Biochemist: The target is a putative acyl-CoA thioester hydrolase from Pseudomonadota: MPAESEIRTIELILPEQANHYGTLFGGHALALMAKSAFVAAVRHADCAVVMARSDRVDFATPIRVGEMLELVARVARTGRSSMTVEVEATARSIGGAGARTALSGRFEMVAVDGQGRPRAVGTEVS

The starting design is a 64-residue minibinder: GPSEEELRKGRRFFLKENKKFIKQMAKQFNLSEEELEELKKVFAEMAEEFALMQAFLKAMGLSQ

Structure prediction before any mutation:
């Protein structure tokens, strides 16, 4: 069965989000990906989740002030209590030709109950 | 509404569970102090969302 949960976010990169060279802070870029993965997992599991780890995060190209960044987060696999969320972000210059993959990452999320213990995805708490 | 203690517990739990991830990312990508603080701020926001979600589900009778 294909994964159904997909979250799409579009960001315009502003001067206050960038370093002195006009490049988006790497920490902010990473945070945007993590936030997108978190939201996708919450929507998919319909419960509280935590981020367990990341397998791969790739900063393929710098992202600059004035570019549009589109993040797509998709739950690619669901285990018993875990979810693998793949995030891909494409950047494009406003008025420029073509978009490019600038960021990608894979995030492992875990559904948790009220005590913070792992719980099955899609199982009611009762 | 949710007690401040419940929210505090939820925030602390979430941040504890992601502390290793944050440290790993900071080392792997050689984040500056400023970049690391920005990453931490977003995780604090997610921790708030986590704590509120747990409290909301508890109020609705959906989880503890």
């Amino acid at each position: 069965m294909p994964a159904e949960s997909e979250i799409r976010t579009i960001e315009l990169i502003l001067p206050e989000q960038a370093n002195h060279y006009g490049t988006l802070f790497g920490g902010h870029a990473l945070a945007l990906m993590a936030k997108s993965a978190f939201v996708a997992a919450v929507r998919h599991a319909d419960c509280a989740v935590v981020m367990a780890r990341s397998d791969r995060v790739d900063f393929a190209t710098p992202i600059r002030v004035g570019e549009m960044l589109e993040l797509v987060a998709r739950v690619a696999r669901t285990g018993r209590s875990s979810m693998t969320v793949e995030v891909e972000a494409t950047a494009r210059s406003i008025g420029g030709a073509g978009a490019r993959t600038a960021l990608s990452g894979r995030f492992e999320m875990v559904a948790v109950d009220g005590q913070g213990r792992p719980r099955a995805v899609g199982t009611e708490v009762s | 509404g949710p007690s401040e203690e419940e929210l505090r517990k939820g925030r602390r739990f979430f941040l504890k569970e992601n502390k290793k991830f944050i440290k790993q990312m900071a080392k792997q990508f050689n984040l500056s102090e400023e970049e690391l603080e920005e990453l931490k701020k977003v995780f604090a926001e997610m921790a708030e969302e986590f704590a509120l979600m747990q409290a909301f589900l508890k109020a609705m009778g959906l989880s503890q």

How does it sit?

Structural biologist: The structures and binding outcomes here are all predicted, not measured. The binder lays two helices against the target. From the first, Phe14 rests on target Phe38 and Val50, and Phe21 covers the strand around target Met51. From the second, Leu39, Phe43 and Met46 line the target helix running through Ala31 to Phe38, while Phe50 meets target Ala48 to Val50.

Biochemist: Take F14Y+S63P. Binder Phe14 touches target Phe38 and Val50, and Ser63 grazes target Val125. Is the pair likely to harm binding?

Structural biologist: Yes, it is predicted to be harmful, so the start remains the running best. No reliable pose emerges. The added hydroxyl may suit that greasy patch poorly, but the proline could also be responsible.

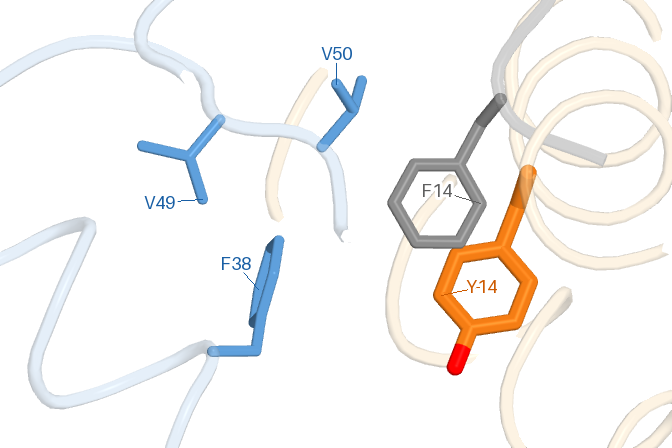
F14Y beside target Phe38, Val49 and Val50, with the old side chain gray, the new one orange and target residues blue. These views use one predicted model apiece and draw its polar contacts as dashes; a bond that most other predictions lack is treated as absent in the text.

Biochemist: Binder Phe43 lies against target Ala34 and Met51, and Glu49 forms a salt bridge with target Lys35. Is the binder worse after F43Y+E49D?

Structural biologist: Yes, it is predicted to bind worse, with no trustworthy placement. Burying a hydroxyl or shortening the acid's reach could each explain that.

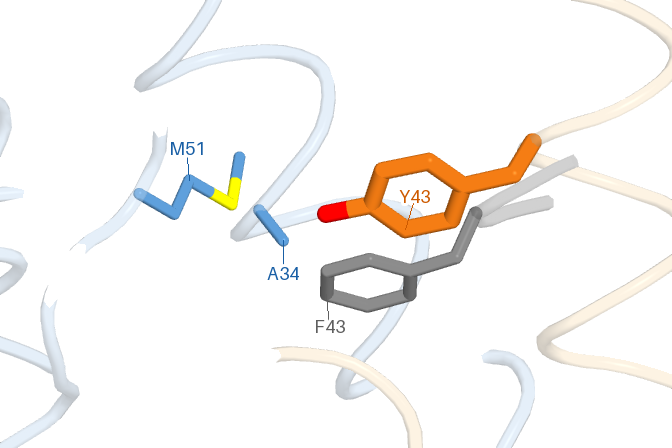
F43Y beside target Ala34 and Met51.

Biochemist: M46Y+S63L changes Met46, which contacts target Lys35 and Phe38, along with the binder's Ser63. Is this mutant a poorer binder?

Structural biologist: Yes, poorer by prediction, and its pose is uncertain. Perhaps a rigid ring cannot fit where flexible methionine does.

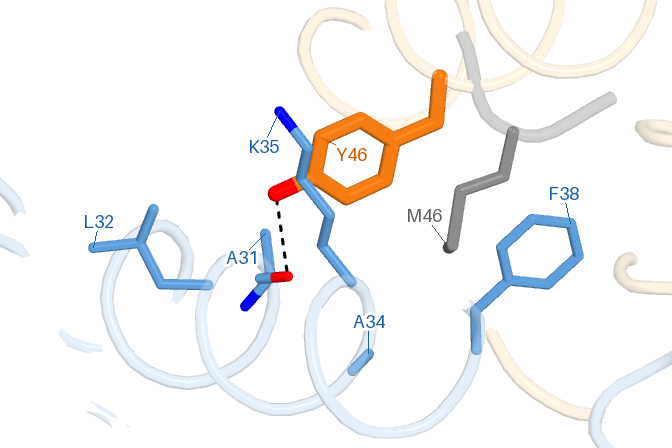
M46Y among target Ala31, Ala34, Lys35 and Phe38.

Biochemist: Binder Glu34 brushes target Phe25, and Gln64 brushes target Asp113 and Gln115. How does E34D+Q64M fare?

Structural biologist: About equally in the predictions, so it is not kept. Asp34 has no lasting partner, and Met64 only skims target Asp113 and Arg119.

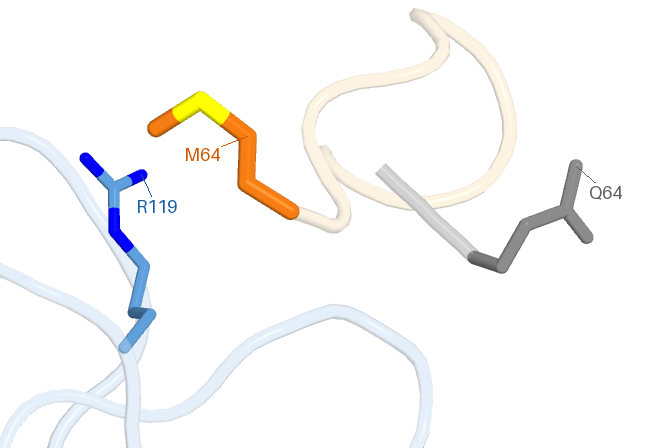
Q64M near target Arg119, with the old binder laid onto the new pose.

Biochemist: Binder Met25 leans on target Leu30. True or false: M25L changes binding very little.

Structural biologist: True, as modelled, and methionine stays. Leucine makes the same nonpolar contact, though binder Phe14 slips off target Val50 and Phe43 off target Ala34.

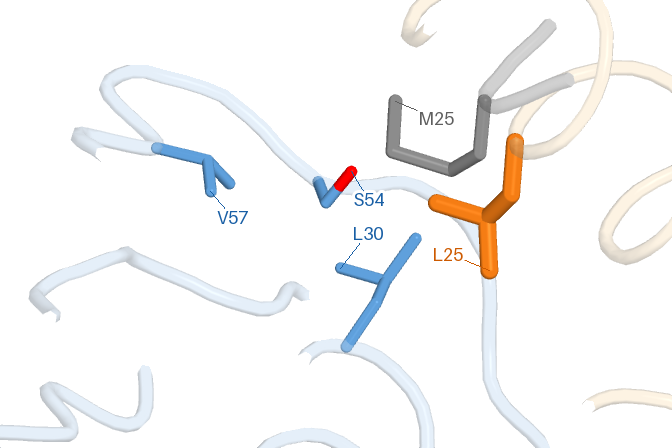
M25L beside target Leu30, Ser54 and Val57.

Biochemist: Binder Glu17 rests against target Val50. Is E17V likely to hurt?

Structural biologist: No, it is predicted to be neutral and is set aside. Valine reaches the same residue, suggesting the charge matters little here.

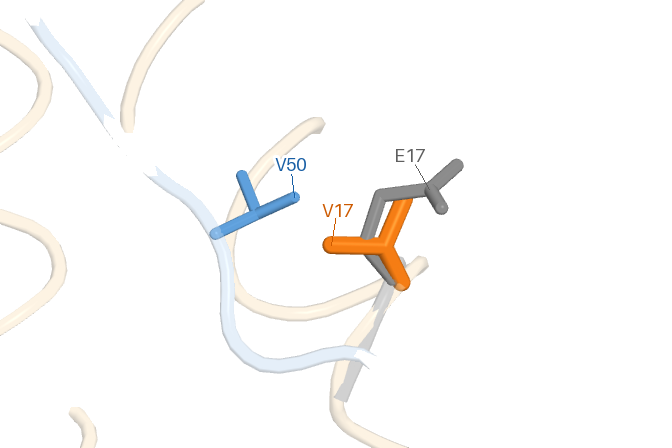
E17V beside target Val50.

Biochemist: Binder Ala44 has no regular contact, while Gln54 hydrogen-bonds to the backbone of target Asp113. Is binding worse after A44E+Q54A?

Structural biologist: No, computed binding is about the same, and neither is adopted. Ala54 merely grazes target Ala48. The hydrogen bond may be dispensable, or offset by new packing such as binder Phe50 against target Phe38.

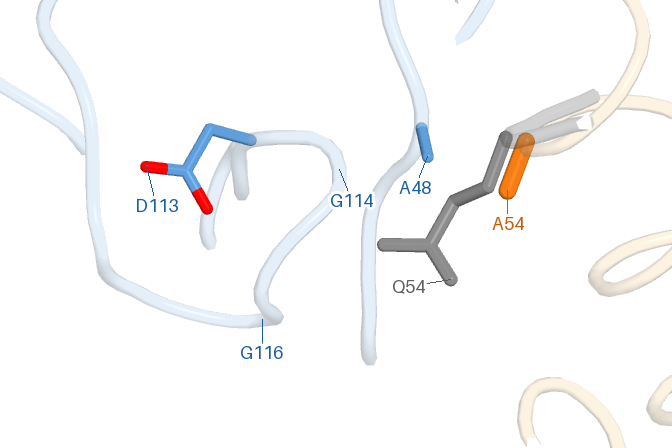
Q54A near target Ala48, Asp113 and Gly114.

Biochemist: Q64S replaces the terminal glutamine that skims target Asp113 and Gln115. Is that a poorer binder?

Structural biologist: No, it is predicted to be equivalent, so the start still stands. Serine holds no contact, consistent with a tip that contributes little.

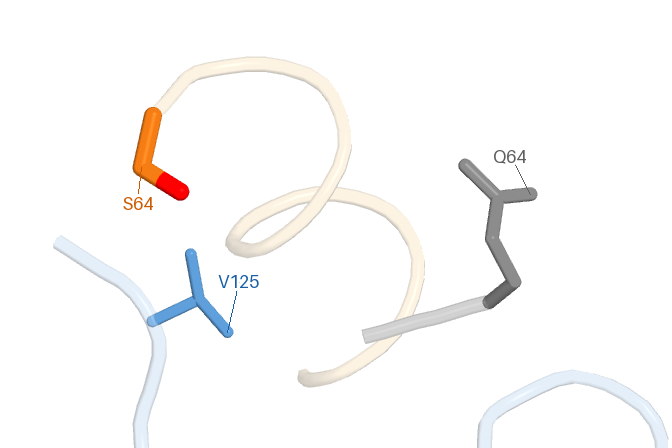
Q64S near target Val125, with the old binder laid onto the new pose.

Biochemist: F14N+Q54E replaces the ring on target Phe38 and Val50 and the amide bonded to target Asp113. How does it fare?

Structural biologist: Worse in the predictions, without a dependable pose. Both mutants lacking binder Phe14 suffer, hinting that the ring matters, but neither isolates it. Glutamate also cannot donate glutamine's hydrogen bond.

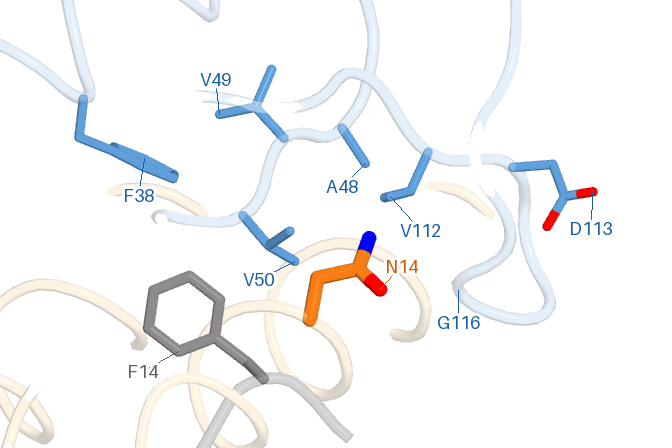
F14N near target Phe38, Val50 and Val112.

Biochemist: Binder Gln28 has no stable partner, Phe29 covers target Val57 and Phe59, and Glu35 touches target Phe25 and bonds to the target's Gly26 backbone. True or false: Q28E+F29N+E35S makes little difference.

Structural biologist: False; predicted binding improves, making this the running best. The pose shifts. Glu28 lies against target Arg56 with a backbone hydrogen bond, and Asn29 meets target Leu30 and bonds to the target's Val57 backbone. Ser35 bonds to the backbone of target Gly26 and Gly27. A short hydroxyl plausibly suits the exposed backbone where that helix begins, though no single mutation can take the credit.

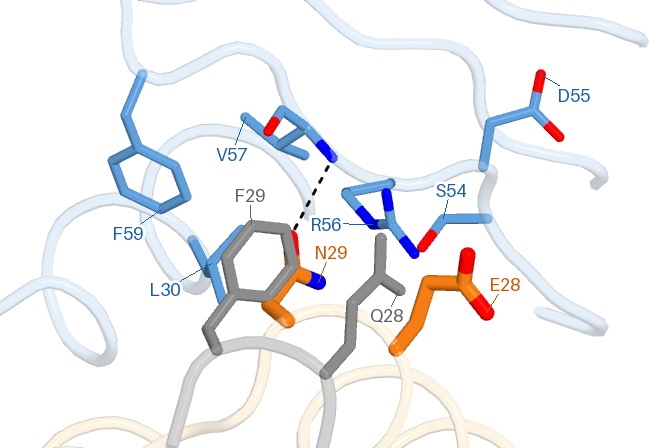
F29N and Q28E near target Leu30, Arg56, Val57 and Phe59.

Biochemist: Binder Val42 now sits against target His28 and Ala31. Is V42G likely to be harmful?

Structural biologist: No, it is predicted to help and is carried forward. Gly42 hardly reaches target Ala31, but binder Asn29, Leu31 and Met46 gain packing on target Phe59, Gly26 and Ala34 respectively, while some other contacts lapse. Glycine usually costs helix stability, so I infer that removing bulk lets its neighbours settle better.

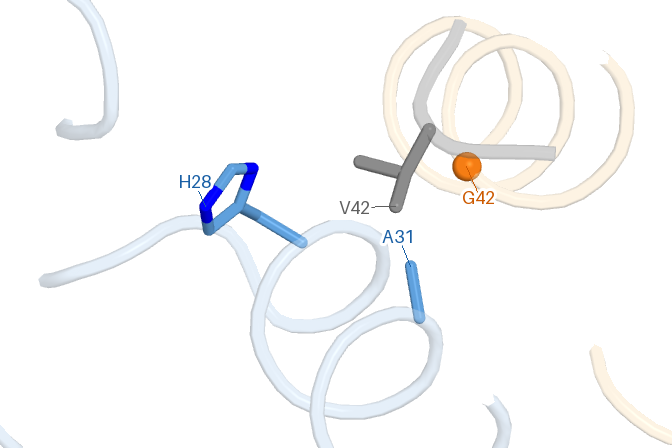
V42G beside target His28 and Ala31.

Biochemist: Binder Asn18 bonds to the backbone of target Met51, and Phe50 covers target Ala48, Val49, Val50 and Val112. Does N18E+F50N bind worse than the running best?

Structural biologist: Yes, it is expected to. Glu18 finds no partner. Asn50 touches target Phe38 and Ala48 and bonds to the target's Val49 backbone, probably a poor trade for a ring's nonpolar coverage, although either mutation could contribute.

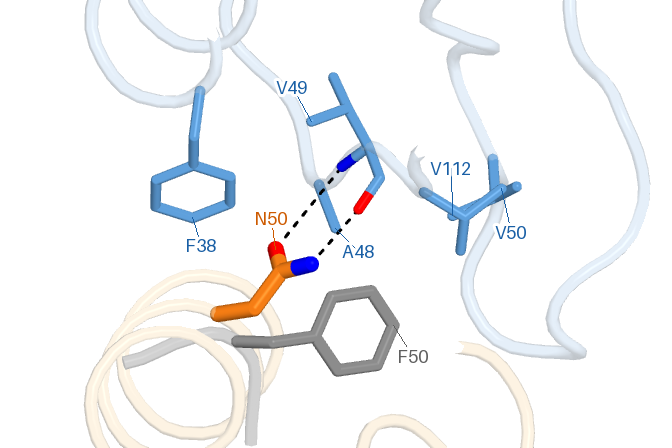
F50N among target Phe38, Ala48, Val49, Val50 and Val112.

Biochemist: Binder Phe21 contacts target Met51, Arg53, Ser54 and Phe107, Ser35 bonds to target Gly26 and Gly27, and Leu39 meets target Gly27, Leu30 and Ala31. Is F21L+S35A+L39A a poorer binder?

Structural biologist: Yes, far poorer by prediction, and it cannot be placed convincingly. Losing a hydrogen-bonding hydroxyl while trimming two hydrophobic side chains may remove too much at once.

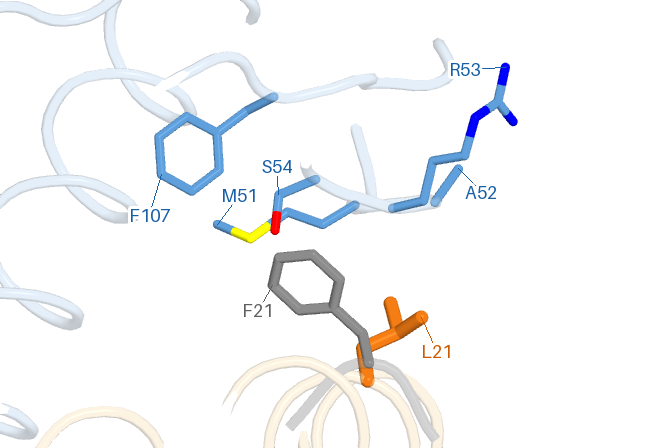
F21L near target Met51, Arg53, Ser54 and Phe107, with the mutant laid onto the earlier pose.

Biochemist: Consider L39A+M46R+Q54K. Besides that leucine, it replaces Met46, on target Ala34, Lys35, Phe38 and Met51, and Gln54, at target Ala48, Asp113 and Gly114. How does it fare?

Structural biologist: Far worse, as computed. The pose moves, Ala39 retains only target Gly27, and Lys54 loses touch. Arg46 lands beside target Lys35, so charge repulsion probably compounds the lost packing.

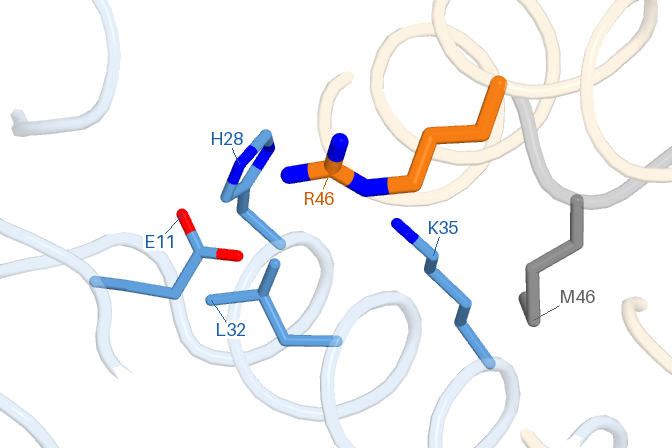
M46R near target His28, Leu32 and Lys35, with the old binder laid onto the new pose.

Biochemist: Binder Leu39 spans target Gly27, Leu30 and Ala31, while Leu57 just reaches target Cys47 and Ala48. True or false: L39I+L57F changes binding very little.

Structural biologist: False; predicted binding deteriorates sharply. Ile39 misses target Ala31, and Phe57 makes no lasting contact. Every mutant replacing binder Leu39 does much worse, suggesting its shape matters, though it never changes alone.

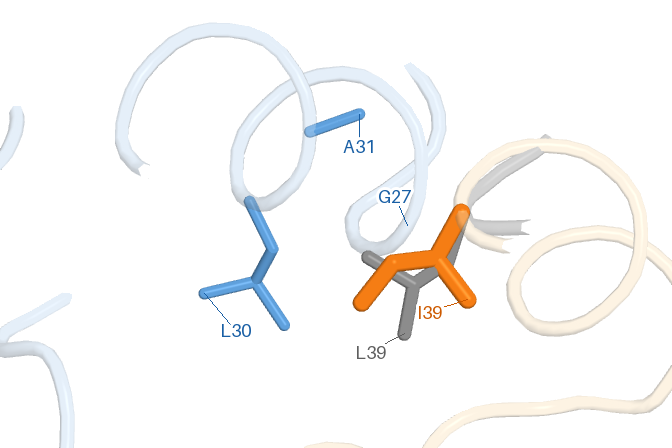
L39I beside target Gly27, Leu30 and Ala31.

Biochemist: Binder Glu17 grazes target Val50 and Met51, Asn29 touches target Leu30 and Phe59, and Gln54 still bonds to target Asp113. Is E17A+N29F+Q54A likely to do harm?

Structural biologist: No, it is predicted to be neutral and is not retained. Ala17 keeps the light contacts, Phe29 returns to target Val57 and Phe59, and Ala54 sits free. Binder Asn29 therefore seems inessential to the earlier gain.

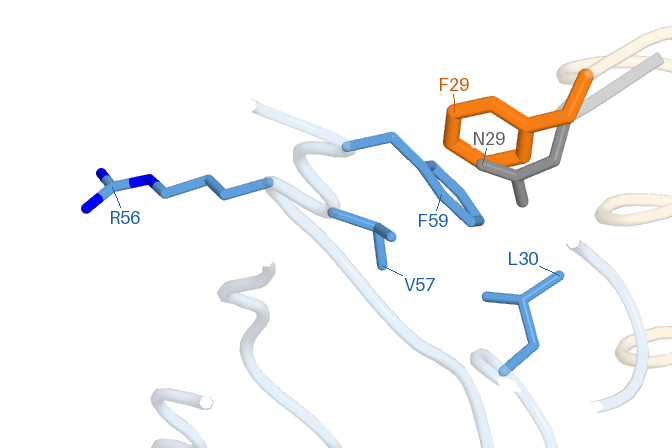
N29F near target Leu30, Val57 and Phe59.

Biochemist: F21I+E49Y replaces the ring over the target's Met51 strand and the acid paired with target Lys35. Is the binder worse for it?

Structural biologist: No, it is predicted to bind far better and becomes the running best. Ile21 lies along target Met51, Ala52 and Arg53, and Tyr49 covers target Phe38 and Val42. Binder Glu45 takes over the salt bridge, though binder Asn18 loses its bond to the strand. Gaining nonpolar coverage while keeping the lysine paired may explain it, but the two mutations are not separated.

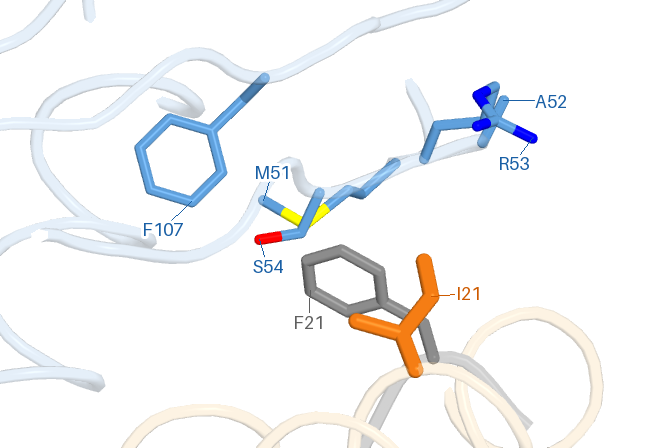
F21I beside target Met51, Ala52 and Arg53.

Biochemist: Binder Asn18 now only brushes target Met51, and Glu45 pairs with target Lys35. Is N18S+E45Q a poorer binder?

Structural biologist: No, a better one by prediction, and both are kept. Ser18 has no steady contact, and Gln45 hydrogen-bonds to target Lys35. The contacts do not explain the gain.

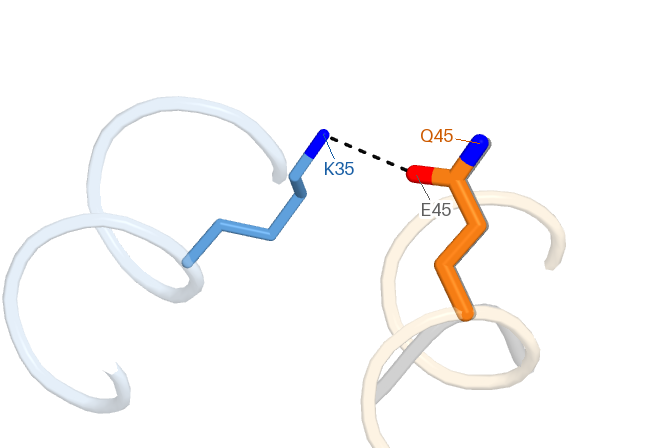
E45Q beside target Lys35.

Biochemist: Which design is best overall?

Structural biologist: The one carrying N18S+F21I+Q28E+F29N+E35S+V42G+E45Q+E49Y. It has a confidently modelled interface and is predicted to bind far better than the start: GPSEEELRKGRRFFLKESKKIIKQMAKENNLSEESLEELKKGFAQMAEYFALMQAFLKAMGLSQ

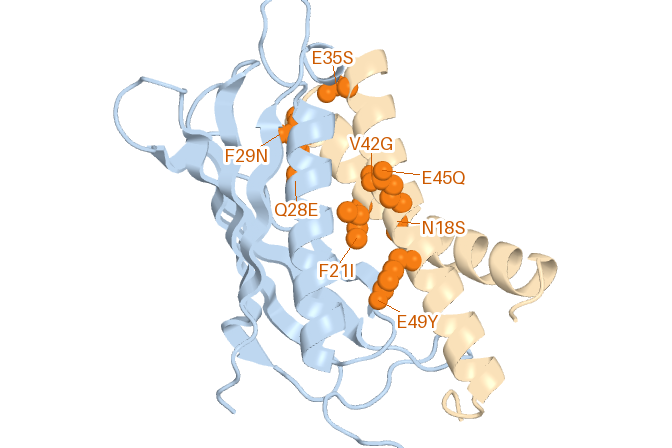
The final complex, with the target pale blue, the binder pale orange and side chains that differ from the start as orange spheres.

Biochemist: So what does this target want from a binder?

Structural biologist: The predictions favor a nonpolar core on the binder: Leu39 against target Gly27, Leu30 and Ala31, Phe43 and Met46 around target Ala34, and Phe14 and Phe50 around target Val50. They also favor Ile21 along the target's Met51 strand together with Tyr49 on target Phe38, and a minimal residue at binder position 42. At the edges they support polar partners, with Ser35 at the backbone of target Gly26 and Gly27, Glu28 by target Arg56, and Gln45 by target Lys35. Binder positions 17, 29 and 64 appear tolerant.

They argue against reshaping binder Leu39, adding polarity at binder positions 14, 43 or 50, and putting a bulky ring or positive charge at position 46, next to target Lys35. Those warnings all come from combined mutations, so each remains an inference.